Q: The target is small nuclear ribonucleoprotein E from teleost fish: MAYRGQGQKVQKVMVQPINLIFRYLQNRSRIQVWLYEQVNMRIEGCIIGFDEYMNLVLDDAEEVHMKTKNRKPLGRIMLKGDNITLLQSVSN

The starting antibody Fv, numbered sequentially along each chain, is: VH: EVQLVESGGGLVQPDGSLRLSCAVSGYSVTGFTLWNWIRQTPGKGLEWVASVDGSGSTDYNPSVKGRITISRDGSKNTFYLQMNSLRAEDTAVYYCAKVKIGRGSAPFDVWGQGTLVTVSS VL: DIQLTQSPSSLSASVGDRVTITCRASKSISNGRLNFLNWYQQKPGRAPKLLIYAASSLESGVPSRFSGSGSGTDFTLTISSLQPEDFATYYCQQFLVIPFTFGQGTKVEIK

Backbone model:
């Protein structure tokens, strides 16, 4: 029995369920990370690790500028959990 | 130090109901981890039953779907397993356990001592 | 579901022996970077205790005589020199897909 309904819906309310983060790790999903007080730039990458503070290690990470759509490769980075507002799957 | 203490086990009639509690100390039940119930019988060994995370999102073993509900209560720092329509095969020692966050393989690093549930047949 | 099959189901060994336990998954529990396989020790009347996570990483406080190896579908727990306190049952466990599953256990008895 799923704890959330079937279907593709991005909720407005930011939710950080660890089950979702585990699925991203398990499936090597590419995600987009929304940053606290940063509306012009997001980070994309594949989660390869995380800790109890939601610090993330991302592989093949990119800076994505939202207005210009420019991308800057970052390689492997660590994002501090307190800077993260939302995680969102990026369908290729 | 994180500690987990189960309570609520005992003898119950077939088709009855029982609620198990896991009191958590040293960590918030709404914290960033998974809270689990795992049961053990001589015949089936260890079996994962259900998980709830700090946000309240749940997952269940299909073998218990529809009869069992996991939940948590941040005000009491406790999570629960509500078991309905109990059957003889639900007789087991029930453990609560916490997942270790980090490295990604999500092992169960902290366990309670277990509580016995016996469904008389 | 991913079934985990341990071998042997039980064994007897002497103090000082090298003990090897295998765990075979019915399908790969690797995502190409991480092996979602953990090992536990359980003594009678007690809850399981974590030994090894991610196939080969030793949990803090666990003696270095314990080690894990393997990837994909085939995993091994090794006790390099068996001690009297290692009398227990050992379980492997996967965390790749729901339902999360355990092996049936391997009971280690000391001669």

A: All structures and binding effects here are computed from models, not measured.

Q: What happens with heavy-chain Gly102 to Tyr plus light-chain Asn31 to Tyr?

A: Predicted affinity is much lower. In the starting template, Gly102 forms a backbone hydrogen bond with target Phe50, while Asn31 bonds to the backbone of target Leu25 and Gln26. The mutant has no reliable placement. Bulky rings could disrupt either close approach, but neither swap can be singled out.

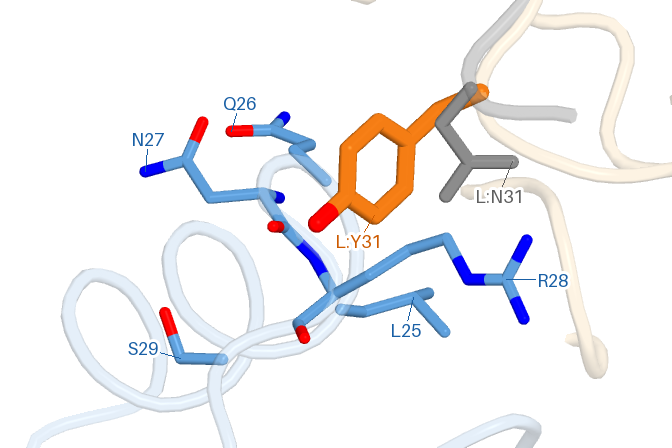
Light-chain Asn31 to Tyr is overlaid on the template's pose near target Leu25, Gln26 and Arg28, with the old side chain gray, the new one orange and the target blue. In every panel, a dashed line is a polar contact in that particular model; some don't hold up in repeat predictions, and the text doesn't count them.

Q: How about light-chain Gly32 to Ser and Phe95 to Met?

A: The calculation strongly disfavors this mutant and cannot place it with confidence. Gly32 only grazes target Arg28, whereas Phe95 rests against target Phe22 and hydrogen-bonds through its backbone to target Gln26. Methionine may be a poor substitute in that aromatic pairing, or the loop may need glycine's flexibility.

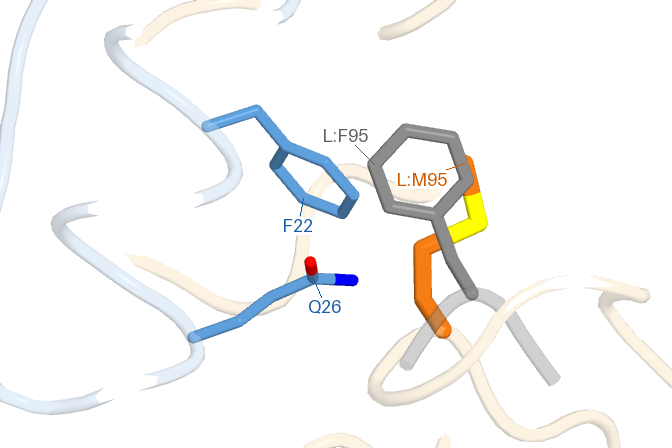
Light-chain Phe95 to Met is shown with target Phe22 and Gln26.

Q: And heavy-chain Asp53 to Met with light-chain Phe36 to Glu?

A: This is expected to be a far weaker binder. Asp53 sits against target Pro17 and Ile18 and hydrogen-bonds to the latter's backbone, while Phe36 covers target Leu25 and Gln26. No dependable pose emerges. Losing the carboxylate's bond and putting a charge beside a leucine are both plausible costs.

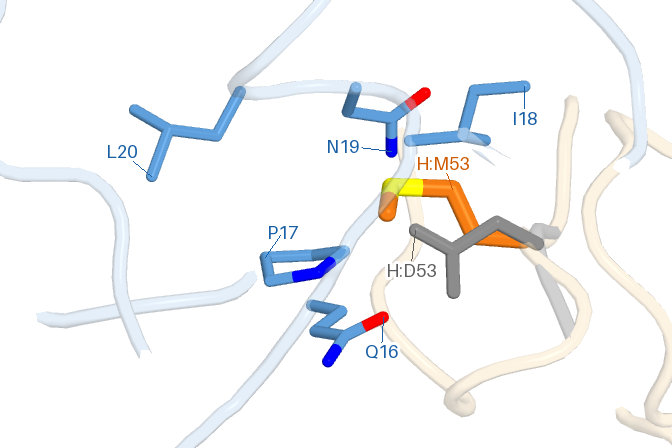
Heavy-chain Asp53 to Met is overlaid on the template's pose beside target Pro17, Ile18 and Asn19.

Q: What of heavy-chain Thr33 to Asn and Ile101 to Leu?

A: Predicted affinity is higher, so this mutant becomes the template. Position 33 only brushes target Ile18 either way. Leu101, in CDR-H3, keeps isoleucine's contacts with target Ile18, Phe50, Asp51 and Glu52, though it and heavy-chain Leu34 lose touch with target Phe22. Heavy-chain Tyr27 now meets target Glu52, and light-chain Arg33 lies against target Arg28. Leucine's different branching may suit this largely hydrophobic patch, but the gain belongs to the pair.

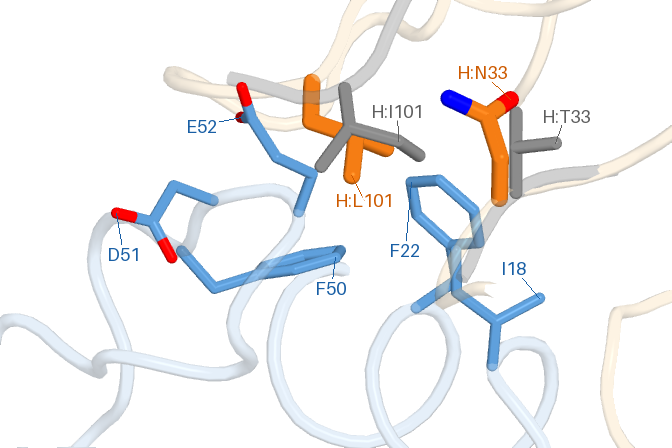
Heavy-chain Ile101 to Leu and Thr33 to Asn are shown with target Ile18, Phe22, Phe50, Asp51 and Glu52.

Q: What does heavy-chain Ser55 to Phe do alongside light-chain Asn31 to Leu?

A: The mutant is heavily disfavored by the calculation, and its position is uncertain. Ser55 lies at the rim, skimming target Val15 and Pro17. Asn31 in this template bonds to target Leu25, Gln26 and Arg28. Leucine is similar in size but has no side-chain hydrogen bonds to offer, which may matter, though the new phenylalanine could also interfere.

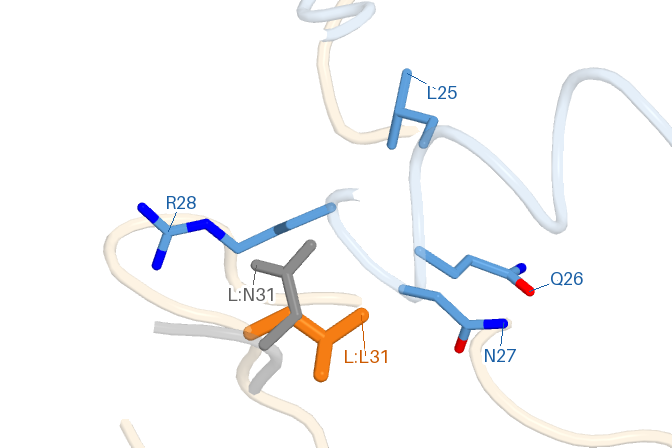
Light-chain Asn31 to Leu is overlaid on the template's pose near target Leu25, Gln26 and Arg28.

Q: Suppose heavy-chain Leu101 goes back to Ile, and light-chain Ile98 to Gly?

A: A much weaker binder is expected. Position 101 keeps the same partners, and position 98 has no consistent target contact before or after. Heavy-chain Val99 reaches target Phe22, but heavy-chain Asp59 loses its hydrogen bond to target Asn19, light-chain Phe36 leaves target Leu25, and light-chain Arg33 leaves target Arg28. Glycine might loosen CDR-L3 and its neighbors, although the reversal may contribute too.

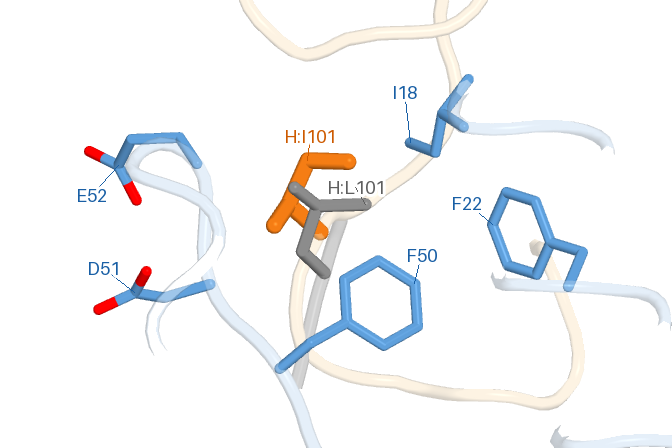
Heavy-chain Leu101 to Ile is shown among target Ile18, Phe22, Phe50, Asp51 and Glu52.

Q: How do heavy-chain Asn33 to Ser and light-chain Leu96 to Tyr fare?

A: Predicted affinity is sharply lower. Ser33 still grazes target Ile18, and Tyr96 lies against target Gln26 as leucine does. Heavy-chain Tyr27 loses target Glu52, yet other contacts appear, including a salt bridge from heavy-chain Asp59 to target Arg23. The contacts do not explain so large a drop.

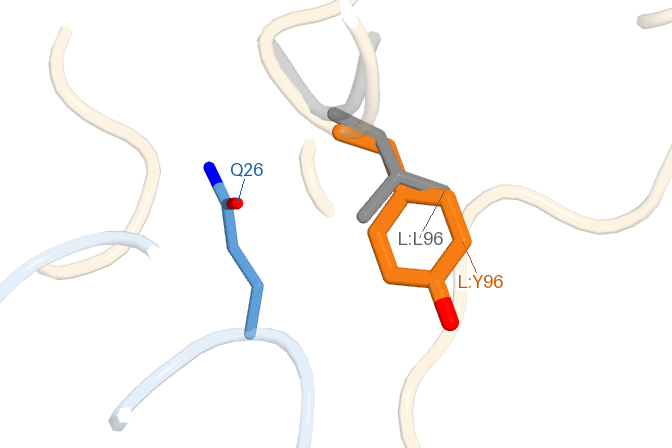
Light-chain Leu96 to Tyr is shown beside target Gln26.

Q: What about heavy-chain Ser55 to Arg alone?

A: The calculation disfavors it. Serine's light touch on target Val15 and Pro17 gives way to equally glancing contacts with target Gln11, Met14 and Val15. Arginine finds no salt bridge, so its length and charge seem to earn nothing at this edge.

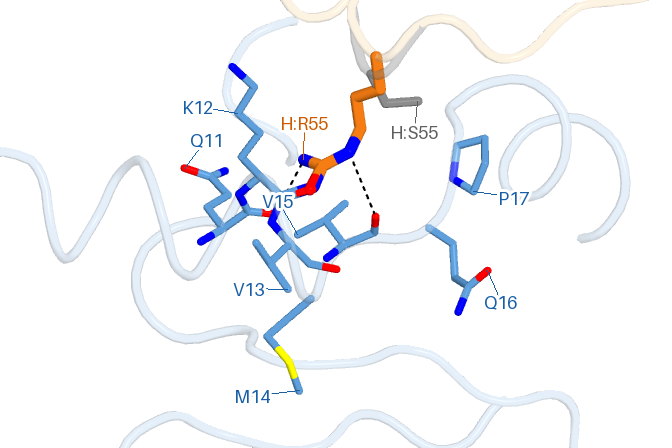
Heavy-chain Ser55 to Arg is shown along the target stretch from Gln11 to Pro17.

Q: And light-chain Asn31 to Gln by itself?

A: It is expected to be a far weaker binder, with no trustworthy pose. Glutamine keeps the amide that asparagine presents to the backbone of target Leu25 and Gln26, but carries it one carbon farther out. This suggests that the CDR-L1 site needs precise reach as well as polarity.

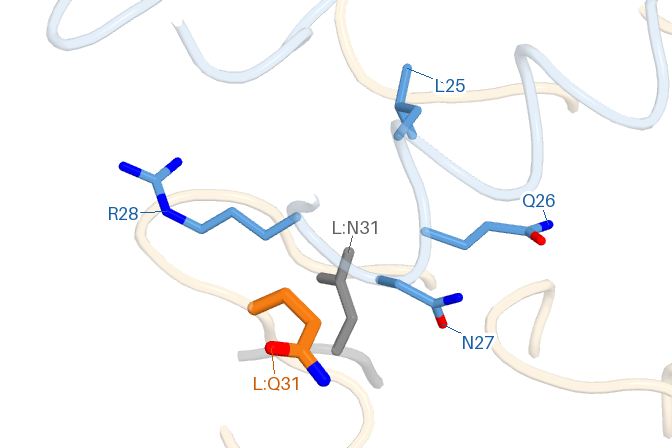
Light-chain Asn31 to Gln is shown with target Leu25, Gln26, Asn27 and Arg28.

Q: What comes of light-chain Ile98 to Leu?

A: The calculation favors it, and Leu98 joins the template. Isoleucine makes no lasting target contact, and leucine just reaches target Asn19. That touch hardly explains the gain; leucine may instead support CDR-L3 better from within.

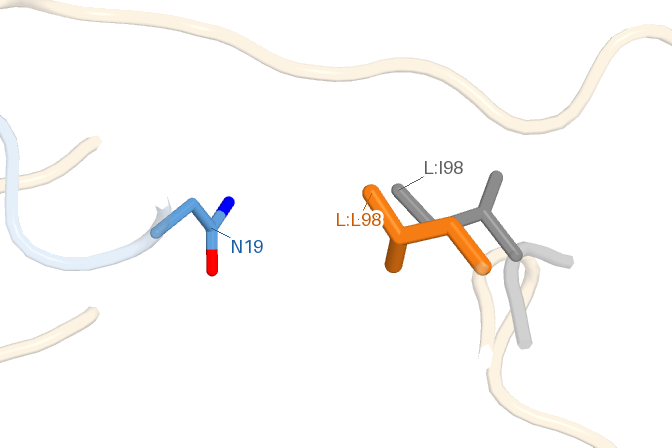
Light-chain Ile98 to Leu is shown near target Asn19.

Q: How about heavy-chain Phe32 to Met with Gly102 to Leu?

A: Predicted affinity is far lower. Met32 retains the ring's contacts with target Ile18, Phe50, Glu52 and Met54. Leu102 loses glycine's backbone bond to target Phe50 and only skims target Gly49 and Phe50. Light-chain Arg33 gains a salt bridge with target Asp59 but also nears the like-charged target Arg28. A side chain at 102 probably hinders backbone pairing with the target strand, though Met32 may share the cost.

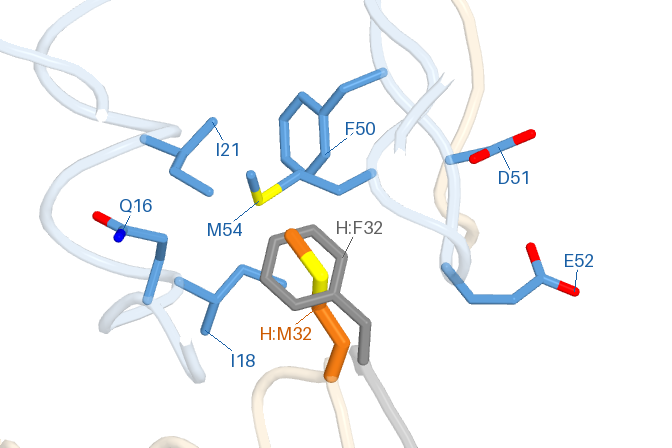
Heavy-chain Phe32 to Met is shown with target Ile18, Phe50, Glu52 and Met54.

Q: What does light-chain Phe36 to Lys do?

A: It is strongly disfavored, and the model finds no convincing placement. The lost ring lies across target Leu25 and Gln26. Together with the earlier glutamate mutant, which carries another swap, this suggests that the spot prefers a nonpolar face to either charge.

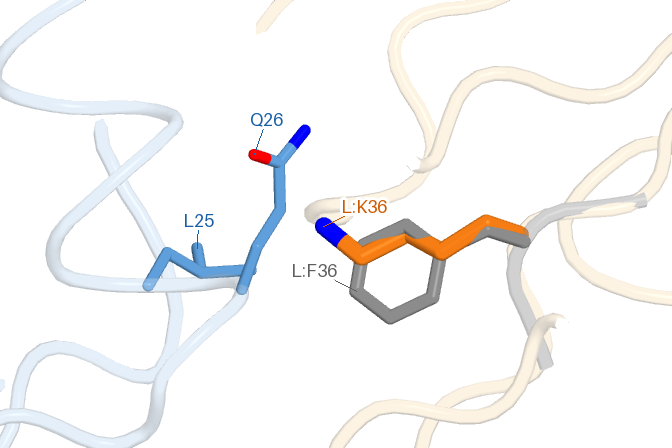
Light-chain Phe36 to Lys is overlaid on the template's pose beside target Leu25 and Gln26.

Q: And heavy-chain Tyr27 to Arg with Phe32 to His?

A: A weaker binder is expected. Arg27 turns tyrosine's contact with target Glu52 into a salt bridge. His32 keeps target Ile18, Glu52 and Met54 but trades target Phe50 for Val15, while heavy-chain Leu34 and Leu101 both lose target Ile18. The charge pair apparently cannot offset the thinner hydrophobic cluster.

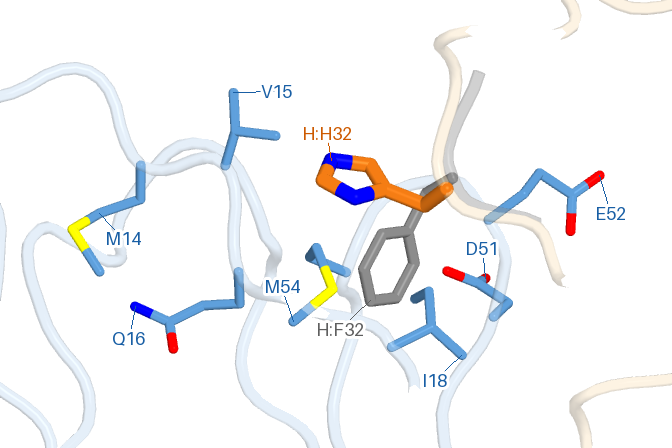
Heavy-chain Phe32 to His is shown with target Val15, Ile18, Glu52 and Met54.

Q: What about heavy-chain Tyr27 to Lys with Phe32 to Thr?

A: Here predicted affinity is much lower. Lys27 also forms a salt bridge with target Glu52. Thr32 touches target Ile18 and bonds to the backbone of target Glu52, but misses target Phe50 and Met54. Heavy-chain Leu34 and Leu101 again lose target Ile18, and light-chain Asn31 loses its bond to target Arg28, despite new contacts at target Asn19 and Phe22. Threonine is probably too small for this hollow, although its effect is not isolated.

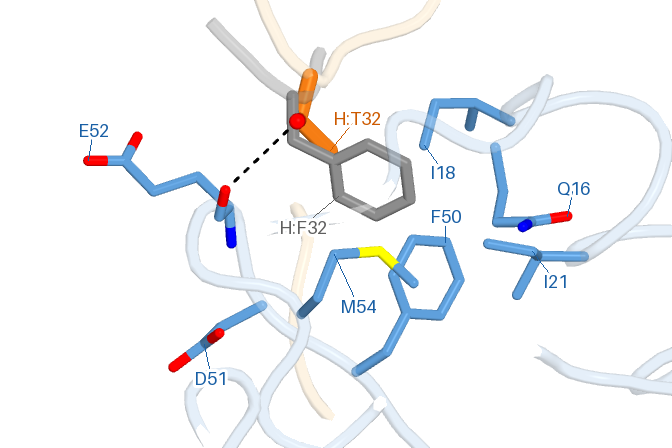
Heavy-chain Phe32 to Thr is shown with target Ile18, Phe50, Glu52 and Met54.

Q: How does heavy-chain Leu34 to His fare with light-chain Asn31 to Gly?

A: The calculation disfavors this mutant by a wide margin and leaves its pose unresolved. Histidine brings polarity to where Leu34 meets target Ile18, and glycine removes the amide that bonds to target Leu25 and Gln26. Either could be costly.

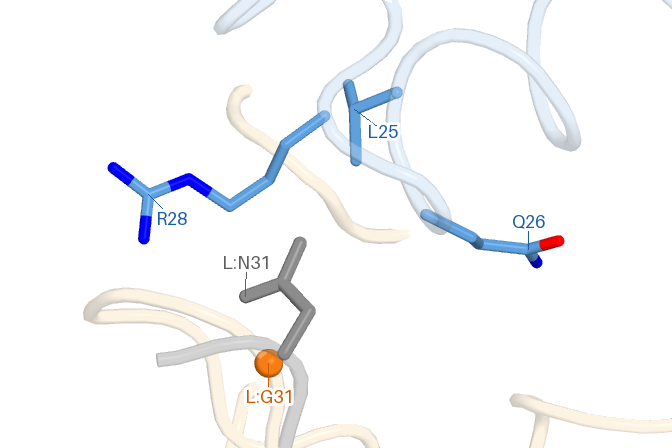
Light-chain Asn31 to Gly is overlaid on the template's pose near target Leu25, Gln26 and Arg28.

Q: Which design is best overall?

A: The one carrying heavy-chain Thr33 to Asn and Ile101 to Leu, plus light-chain Ile98 to Leu. Its predicted affinity is far higher than the starting design's, and its interface is modeled with moderate confidence. Its sequence is: VH: EVQLVESGGGLVQPDGSLRLSCAVSGYSVTGFNLWNWIRQTPGKGLEWVASVDGSGSTDYNPSVKGRITISRDGSKNTFYLQMNSLRAEDTAVYYCAKVKLGRGSAPFDVWGQGTLVTVSS VL: DIQLTQSPSSLSASVGDRVTITCRASKSISNGRLNFLNWYQQKPGRAPKLLIYAASSLESGVPSRFSGSGSGTDFTLTISSLQPEDFATYYCQQFLVLPFTFGQGTKVEIK

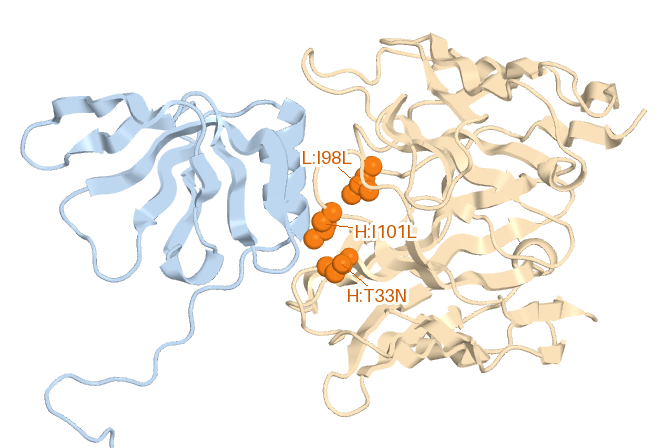
The final complex is shown with the target pale blue, the binder pale orange and the side chains that differ from the start as orange spheres.

Q: What does this target want from a binder?

A: The predictions favor hydrophobic cover over target Ile18, Phe22, Phe50 and Met54, supplied by heavy-chain Phe32, Leu34 and Leu101 and light-chain Phe95. They also favor hydrogen bonds to the target's backbone: heavy-chain Gly102 to Phe50, heavy-chain Asp53 to Ile18, and light-chain Asn31 to Leu25 and Gln26. Single swaps give the clearest guidance, supporting asparagine at light-chain 31, phenylalanine at light-chain 36, leucine at light-chain 98, and serine over arginine at heavy-chain 55.

They argue against lengthening light-chain Asn31 or placing a charge against target Leu25. Paired swaps also caution against bulk at heavy-chain 102, and against giving up hydrophobic packing at heavy-chain 32, even with a salt bridge gained nearby.